# Fitting a nanobody to acyl carrier protein

How do you grip a small protein whose surface is crowded with charge? Our target is acyl carrier protein, and the site spans helices and loops where acidic and basic side chains surround a few hydrophobic ones. Charged groups are comfortable in water, so a binder that covers them has to offer something in return.

The target's sequence is: MEENIEARVKKVVAEQLSINEADIKNESAFIEDLGADSLDTVELVMALEDAFGIEIPDSEQEKLRTVQQAIDYIKEHQKA

The starting nanobody is: QVQLQESGGGLVMTGGSLRLSCAVSGRDDGLSTIAWFRQAPGKEREFVSGMSIKYDFTYSADSVKDRFTISRDKTKNTVYLQMNSLKPEDTAVYYCAATERGSRGPLYTYGVYNYWGQGTQVTVSS

Predicted starting complex, target first:
């Protein structure tokens, strides 16, 4: 599959939060840095599930606070 | 209802090129991914290349990623598969397929896809 998971995640985040993709850093926190609220984070998780064809259980969703954490989760779960 | 119709298949020499088209009609506002699969005689249907409808990123099987390119023309509601440097092992029936939003499972697995076209034959002669 594709090697560019980082770029694909940033496209999803940019679209869901209505921000410029270029302003997203790997260490950006969804809430503190990118301005997401609790509804945004729920919708972002659903968007990531749809875009990558994966499941993100509730227990894992609580751990995804930054863009890098989302990237890492997807890299690990696409290998399965 | 969503309907998918493939076209552009045919006979081509090794090293040649073809472009397949998948026309998407009906209510497509619930779709997440459009992809191409292929099935050679005696083999299982296998993933070729796919594309996110909303985010426009693409992904391809390793065996074709250097030779095949998936793209979309939103004004014609059509998805394309540009196939270059064709080999005899690319001979197969090529299918266009689509997932609904909310579908879960590996996007390279044909069982995840809800809608299928009838297929178009590609034959690569040596």
């Amino acid at each position: 599959m594709e090697e560019n998971i980082e770029a694909r995640v940033k496209k999803v985040v940019a679209e869901q939060l209505s921000i410029n993709e270029a302003d997203i850093k790997n260490e950006s926190a969804f809430i503190e840095d990118l301005g997401a609220d609790s509804l945004d984070t729920v919708e972002l998780v659903m968007a990531l599930e749809d875009a990558f064809g994966i499941e993100i259980p509730d227990s894992e969703q609580e751990k995804l606070r930054t863009v890098q954490q989302a990237i890492d989760y997807i890299k690990e779960h696409q290998k399965a | 209802q969503v309907q998918l119709q493939e076209s552009g298949g045919g006979l081509v020499m090794t090293g040649g090129s073809l472009r397949l088209s998948c026309a998407v009609s009906g209510r497509d506002d619930g779709l997440s991914t459009i992809a191409w699969f292929r099935q050679a005689p005696g083999k299982e249907r296998e993933f070729v290349s796919g594309m996110s409808i909303k985010y426009d990123f693409t992904y391809s099987a390793d065996s074709v990623k250097d030779r095949f390119t998936i793209s979309r023309d939103k004004t014609k509601n059509t998805v394309y598969l540009q196939m270059n440097s064709l080999k005899p092992e690319d001979t197969a029936v090529y299918y266009c397929a689509a997932t609904e939003r909310g579908s879960r499972g590996p996007l390279y697995t044909y069982g995840v896809y809800n809608y299928w076209g009838q297929g178009t034959q590609v034959t690569v002669s040596s």

Every structure and binding effect here is computed, and none has been measured. Residues are numbered sequentially along each chain, without an antibody numbering scheme. Each design is made from the best one so far, which I call the reference.

## CDR3 and the acidic end of a helix

We begin with Gly102His, in the binder's CDR3 loop. The starting nanobody has no reliable placement on the target, so we cannot say what the glycine touches. The substitution likely makes a tighter binder, according to the prediction. The histidine rests against target Met46 and hydrogen-bonds to target Asp50 through both backbone and side chain, plausibly giving the loop an anchor. This design becomes the reference.

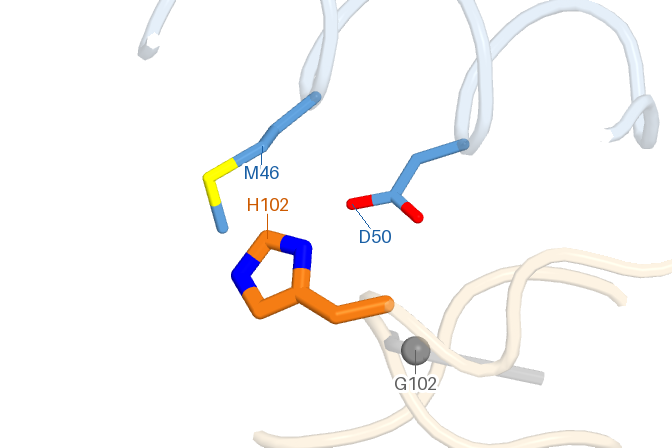
Gly102His beside target Met46 and Asp50, with the old residue in gray, the new one in orange and the target's residues in blue. The close-ups each come from a single predicted structure, whose polar contacts are dashed; some don't hold up in repeat predictions, and the text doesn't count them.

Further along CDR3, Pro106Leu replaces a proline that just grazes target Gly53. Predicted binding comes out far weaker than for the reference, and the nanobody loses its clear placement. Proline restricts the backbone, and this version of the binder may depend on that restraint.

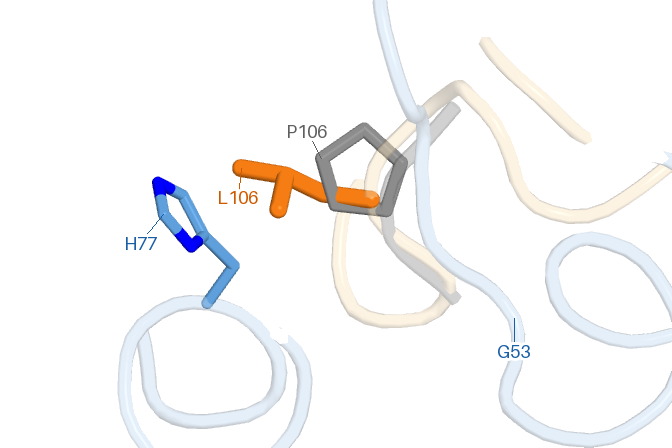
Pro106Leu overlaid on the reference pose, near target Gly53 and His77.

The next design pairs Ser32Ala in CDR1 with Val112Ser in CDR3. Ser32 lies against target Asp50 and hydrogen-bonds to its backbone, while Val112 has no lasting contact. Relative to the reference, the pair is predicted to bind better. Ala32 still meets Asp50, without the hydrogen bond, and Ser112 makes no consistent contact either. The contacts do not explain the gain or show which substitution supplies it. We carry both forward.

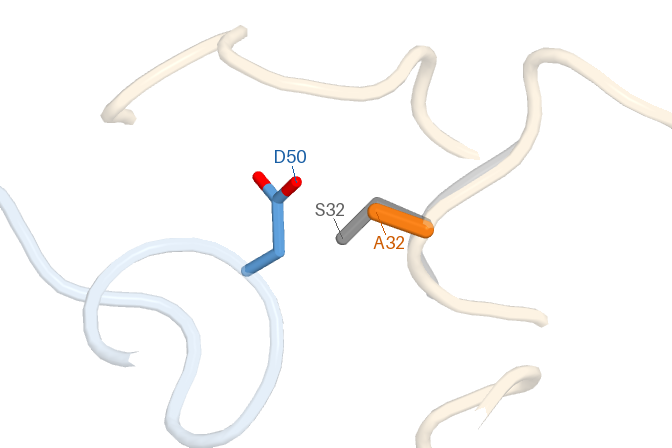
Ser32Ala next to target Asp50.

Now consider Ser103Lys, at a CDR3 serine that only brushes target Asp50. This is expected to make the binder looser than the reference. A lysine might seem a natural partner for an acidic surface, but this one finds nothing to hold steadily. I suspect the small serine matters more for the shape of the loop than for direct contact.

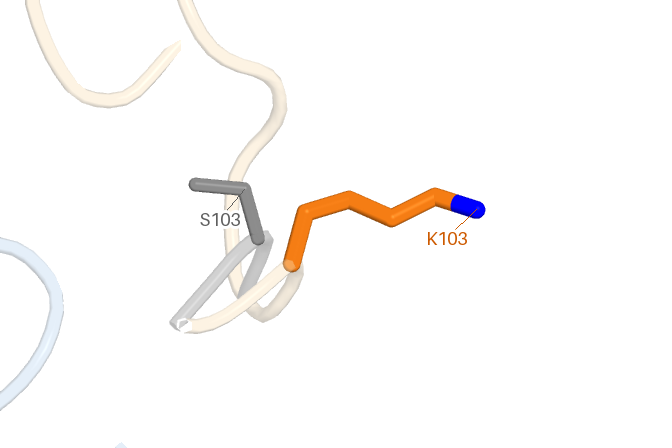
Ser103Lys, with no target residue close enough to be drawn.

Next door, Arg104Gly removes an arginine that lies against target Glu49 and Glu55, forms a salt bridge with Glu49 and hydrogen-bonds to the backbone of Ile56. Computed binding comes out weaker than for the reference. The glycine keeps no regular contact, and in this setting nothing appears to make up for the loss.

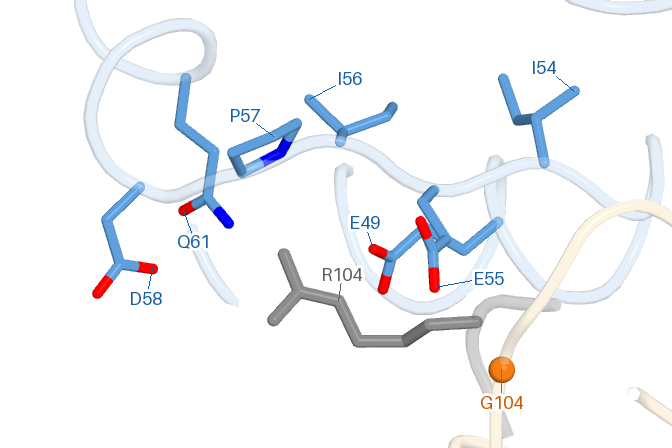
Arg104Gly with target residues including Glu49, Glu55, Ile56 and Asp58.

Ser103Leu and Leu107Gly come together. Ser103 has its light touch on target Asp50, while Leu107 sits against target Gly53 and shares a backbone-to-backbone hydrogen bond with it. Relative to the reference, this design is predicted to bind far worse, and no dependable complex emerges. Glycine can still make backbone hydrogen bonds, so lost packing or added flexibility may be the trouble, though the leucine at 103 could also contribute.

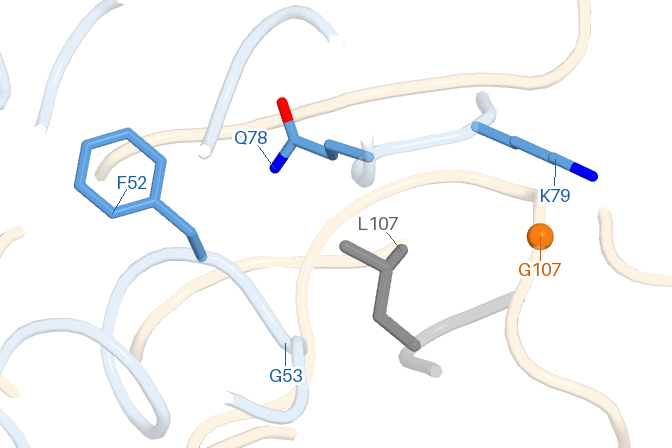
Leu107Gly overlaid on the reference pose, with target Phe52, Gly53, Gln78 and Lys79.

What about Ser103Gly, which removes the side chain near target Asp50 altogether? In the model it makes a looser binder than the reference. The glycine skims target Glu49, Ile54 and Glu55, while binder Arg104 loses its salt bridge to Glu49 and its packing against both glutamates. That fits the idea that the serine helps position its neighbors.

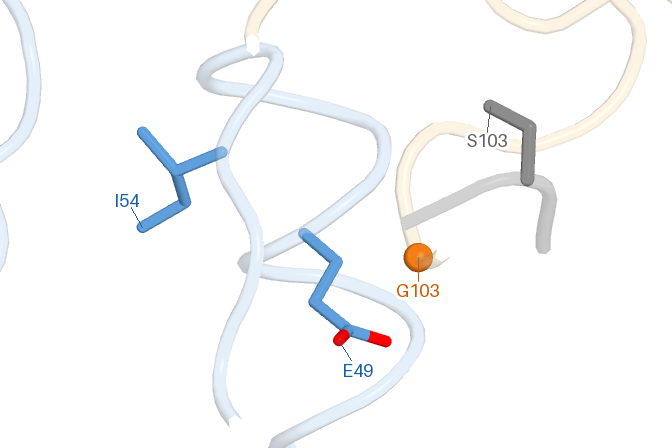
Ser103Gly near target Glu49 and Ile54, with the reference binder overlaid on the new pose.

## CDR2, the helical face and neighboring contacts

Our reference still carries Gly102His, Ser32Ala and Val112Ser. In CDR2, Tyr59Glu replaces a tyrosine that hydrogen-bonds to the backbone of target Ala51 and leans on Gln78. Predicted binding comes out far weaker, with no well-defined pose. A likely reason is that glutamate has no ring to pack and, when charged, cannot donate a hydrogen bond to a backbone carbonyl.

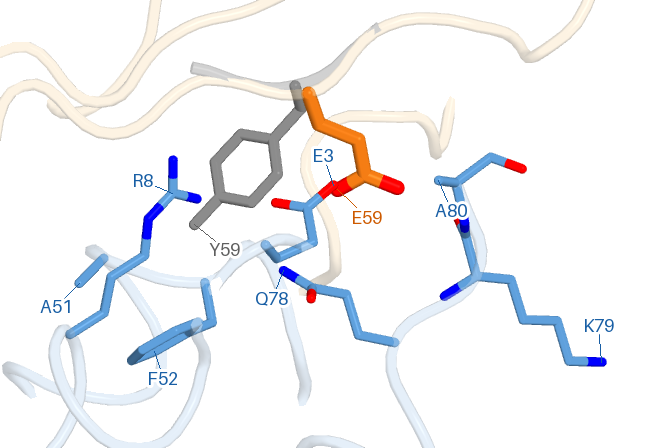
Tyr59Glu overlaid on the reference pose, with target residues including Arg8, Ala51, Phe52 and Gln78.

The following design combines Tyr55Arg and Phe57Arg. Tyr55 lies against target Val12, Glu15 and Ala51 and hydrogen-bonds to Gln16. Phe57 nestles among target Arg8, Lys11, Val12, Ala51 and Phe52. Relative to the reference, the pair is expected to bind far worse, and the binder cannot be placed with confidence. Two rings spanning the helices have become positive charges, which probably suit neither the hydrophobic patch nor its basic rim.

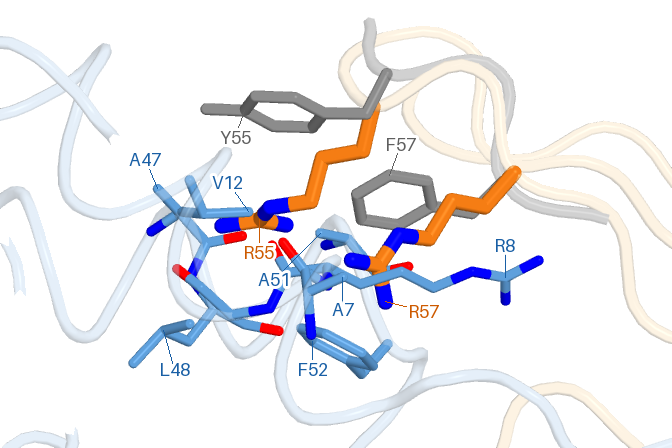
Tyr55Arg and Phe57Arg overlaid on the reference pose, with target residues including Arg8, Val12, Ala51 and Phe52.

Now take Ala32Val with Tyr55Ile. The CDR1 alanine touches target Asp50, and the tyrosine covers Val12, Glu15 and Ala51 while bonding to Gln16. The prediction is a far looser binder than the reference, without a settled position. Isoleucine lacks the tyrosine's reach and hydroxyl, and valine may crowd Asp50. Either could be responsible.

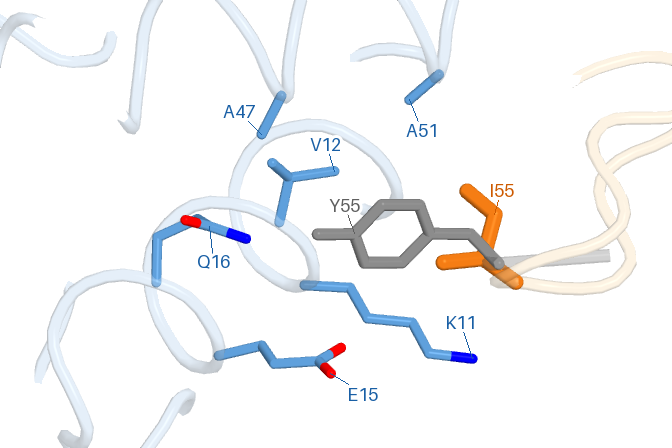
Tyr55Ile overlaid on the reference pose, with target residues including Val12, Glu15, Gln16 and Ala51.

Tyr55Leu changes the same tyrosine on the helical face, this time alongside Tyr108Phe in CDR3, where the old ring rests on target Lys79. Modelled binding comes out far weaker than for the reference, and the pose is uncertain. Like isoleucine, leucine cannot hydrogen-bond to target Gln16 through its side chain. Hydrophobicity alone may be insufficient at 55, but the hydroxyl at 108 is also gone.

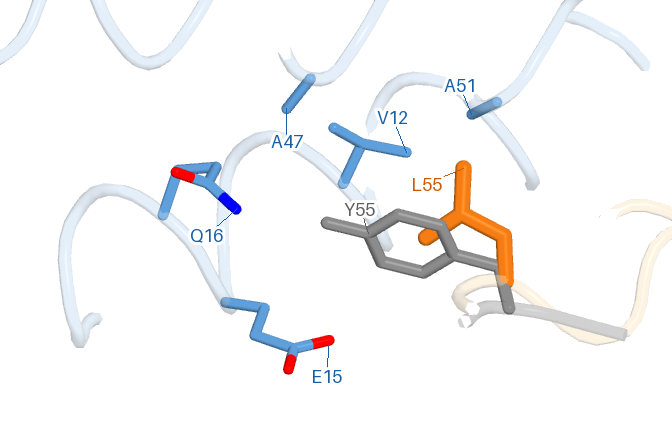
Tyr55Leu overlaid on the reference pose, near target Val12, Glu15, Gln16, Ala47 and Ala51.

Across the interface, Ala32Lys and Arg104Phe alter the alanine against target Asp50 and the arginine that engages Glu49, Glu55 and the Ile56 backbone. Relative to the reference, this design is computed to bind far worse, leaving no trustworthy contacts to inspect. Phenylalanine cannot reproduce the arginine's polar interactions, and lysine may be too long for position 32, however attractive its charge.

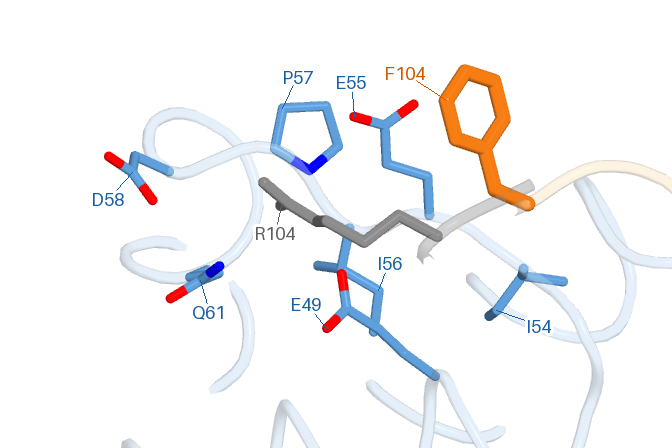
Arg104Phe with target residues including Glu49, Ile54, Glu55 and Ile56.

Back in CDR2, we have Tyr55Lys with Thr58Pro. Tyr55 bridges the target's helices and bonds to Gln16, while Thr58 uses its backbone to hydrogen-bond to target Arg8. Together these are predicted to make the binder far looser than the reference, and no clear binding mode remains. Lysine gives up the aromatic surface, and proline may distort the backbone that meets Arg8. We cannot separate those effects.

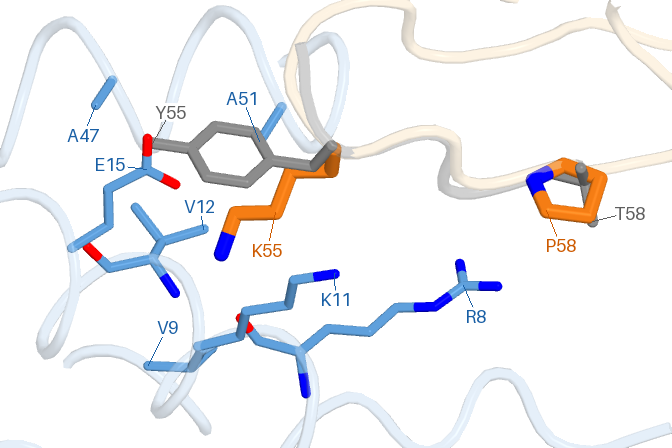
Tyr55Lys and Thr58Pro overlaid on the reference pose, with target residues including Arg8, Val12, Glu15 and Ala51.

## Around target Asp50 and the adjoining loop

Arg101Tyr changes a CDR3 arginine that makes only glancing contact with target Asp50. Predicted binding comes out weaker than for the reference. The tyrosine does settle against Asp50, but binder Arg104 loses its packing on target Glu55. A closer contact at one position seems to come at a cost further along the loop.

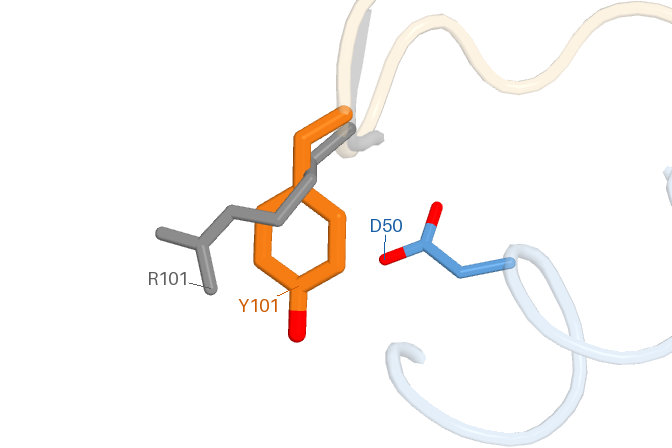
Arg101Tyr beside target Asp50.

The next pair is Thr58Trp and His102Met. Thr58 has its backbone bond to target Arg8, while His102 lies on target Met46 and bonds through its own backbone to Asp50. Relative to the reference, the design is expected to bind far worse, with no convincing placement. Methionine lacks the histidine's polar ring, and a bulky tryptophan may disturb CDR2, so both are suspects.

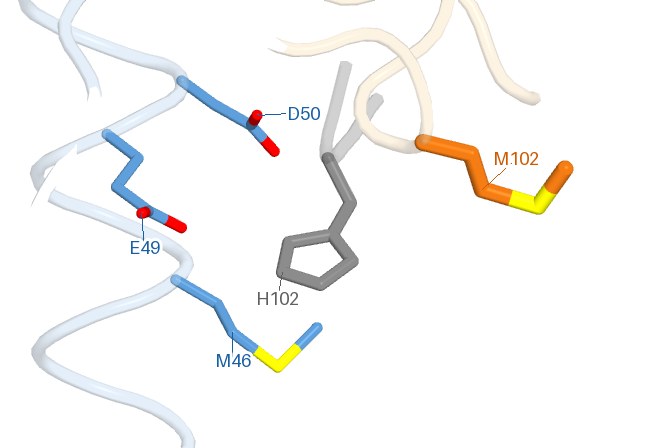
His102Met overlaid on the reference pose, near target Met46, Glu49 and Asp50.

Tyr59Trp comes with Pro106Ser. The tyrosine bonds to the backbone of target Ala51 and touches Gln78, and the proline grazes Gly53. In the model, these substitutions make a looser binder than the reference. Trp59 lies against target Ala51, Phe52 and Gln78 and hydrogen-bonds to Gln78, while Ser106 still only brushes Gly53. However, the bond to Ala51 is gone, and binder Arg104 no longer packs against target Glu49. Those losses may outweigh what the larger ring adds.

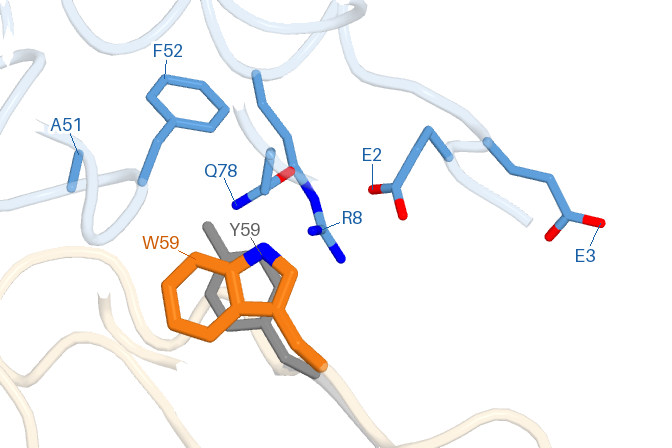
Tyr59Trp with target residues including Arg8, Ala51, Phe52 and Gln78.

Now Pro106Leu is made in the present reference, where the proline again has only a light contact with target Gly53. Predicted binding comes out stronger, and this design becomes the reference. Leu106 rests on target Ile54, a natural hydrophobic pairing. Binder Arg104 also gains a salt bridge to target Glu55, and binder Tyr108 reaches target Met1.

Recall that the same substitution fares far worse before Ser32Ala and Val112Ser are present. Its effect evidently depends on one or both of them, although the contacts do not reveal how.

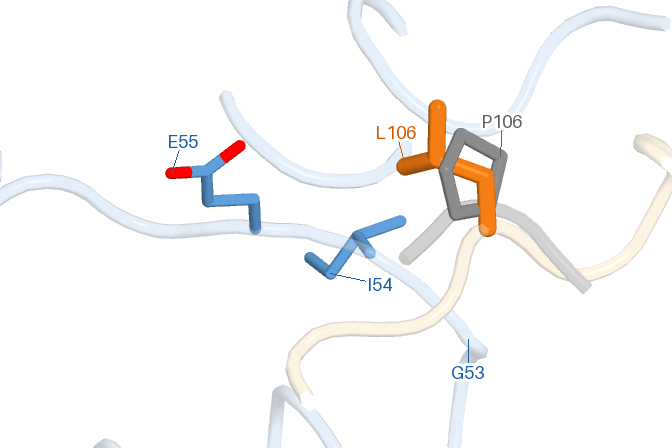
Pro106Leu beside target Gly53, Ile54 and Glu55.

From there we take Thr33Ile with Arg104Gly. Thr33, in CDR1, scarcely reaches target Asp50. Arg104 now lies against target Glu49 and Glu55, forms salt bridges with both and with Asp58, and bonds to the Ile56 backbone. Relative to the reference, the pair is predicted to bind better, and both substitutions are kept.

Ile33 lightly touches target Asp50, Ala51 and Gly53, and Gly104 skims Ile54 and Glu55. Elsewhere, binder Lys54 gains a hydrogen bond to target Gln16, Leu107 gains contact with target Gln78, and Tyr108 leaves target Met1. Perhaps the binder settles differently enough to offset the lost salt bridges. Since Arg104Gly alone weakens predicted binding in the earlier background, Ile33, Leu106 or both may be what makes the arginine dispensable.

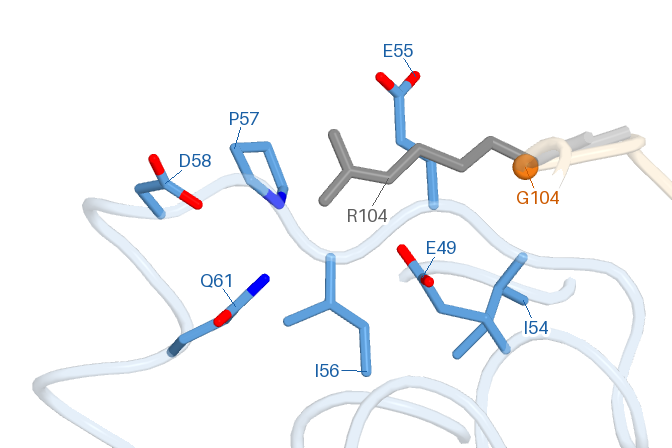
Arg104Gly with target residues including Glu49, Ile54, Glu55 and Asp58.

## The whole interface

That design is the best overall. It carries Ser32Ala, Thr33Ile, Gly102His, Arg104Gly, Pro106Leu and Val112Ser, has a confidently modelled interface, and is predicted to bind far better than the starting nanobody.

Its sequence is: QVQLQESGGGLVMTGGSLRLSCAVSGRDDGLAIIAWFRQAPGKEREFVSGMSIKYDFTYSADSVKDRFTISRDKTKNTVYLQMNSLKPEDTAVYYCAATERHSGGLLYTYGSYNYWGQGTQVTVSS

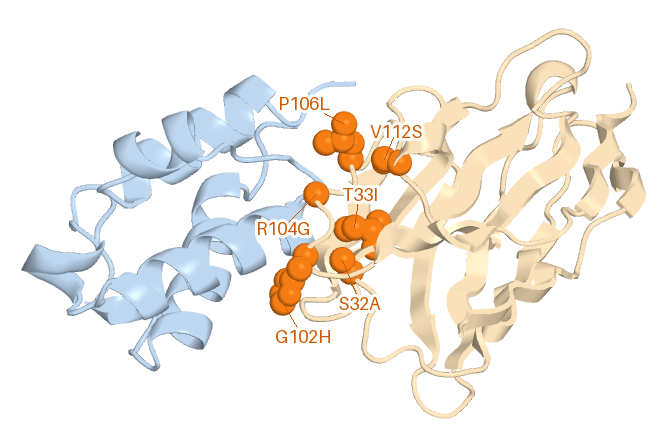
The final complex, with the target in pale blue, the binder in pale orange and the side chains that differ from the start as orange spheres.

So what does this target want? On its helical face, the predictions favor aromatic side chains from CDR2. Binder Tyr55 and Phe57 cover the patch around target Val12 and Ala51, with Tyr55 and Lys54 bonding to Gln16. Binder Tyr59 bonds to the Ala51 backbone and meets Phe52 and Gln78. In support, binder Ser52 touches Ala51 and the Thr58 backbone holds Arg8. Of the three rings, only Tyr59 is changed alone, so the case for the others is less direct.

Around target Asp50, the predictions favor a histidine at binder position 102, a serine at 103, the original arginine at 101 and a small residue such as alanine at 32. Along the target's loops they favor packing: binder Leu106 on Ile54, given a suitable background, Leu107 on Gly53 with its backbone hydrogen bond, and Tyr108 against Gln78, Lys79 and Ala80.

They disfavor trading the CDR2 rings for charged or aliphatic side chains, and they offer no support for adding lysines simply because Asp50 is near. Even the salt bridges from position 104 can be given up in a suitable setting. What the predictions favor most consistently on this charged surface is close packing backed by well-placed hydrogen bonds.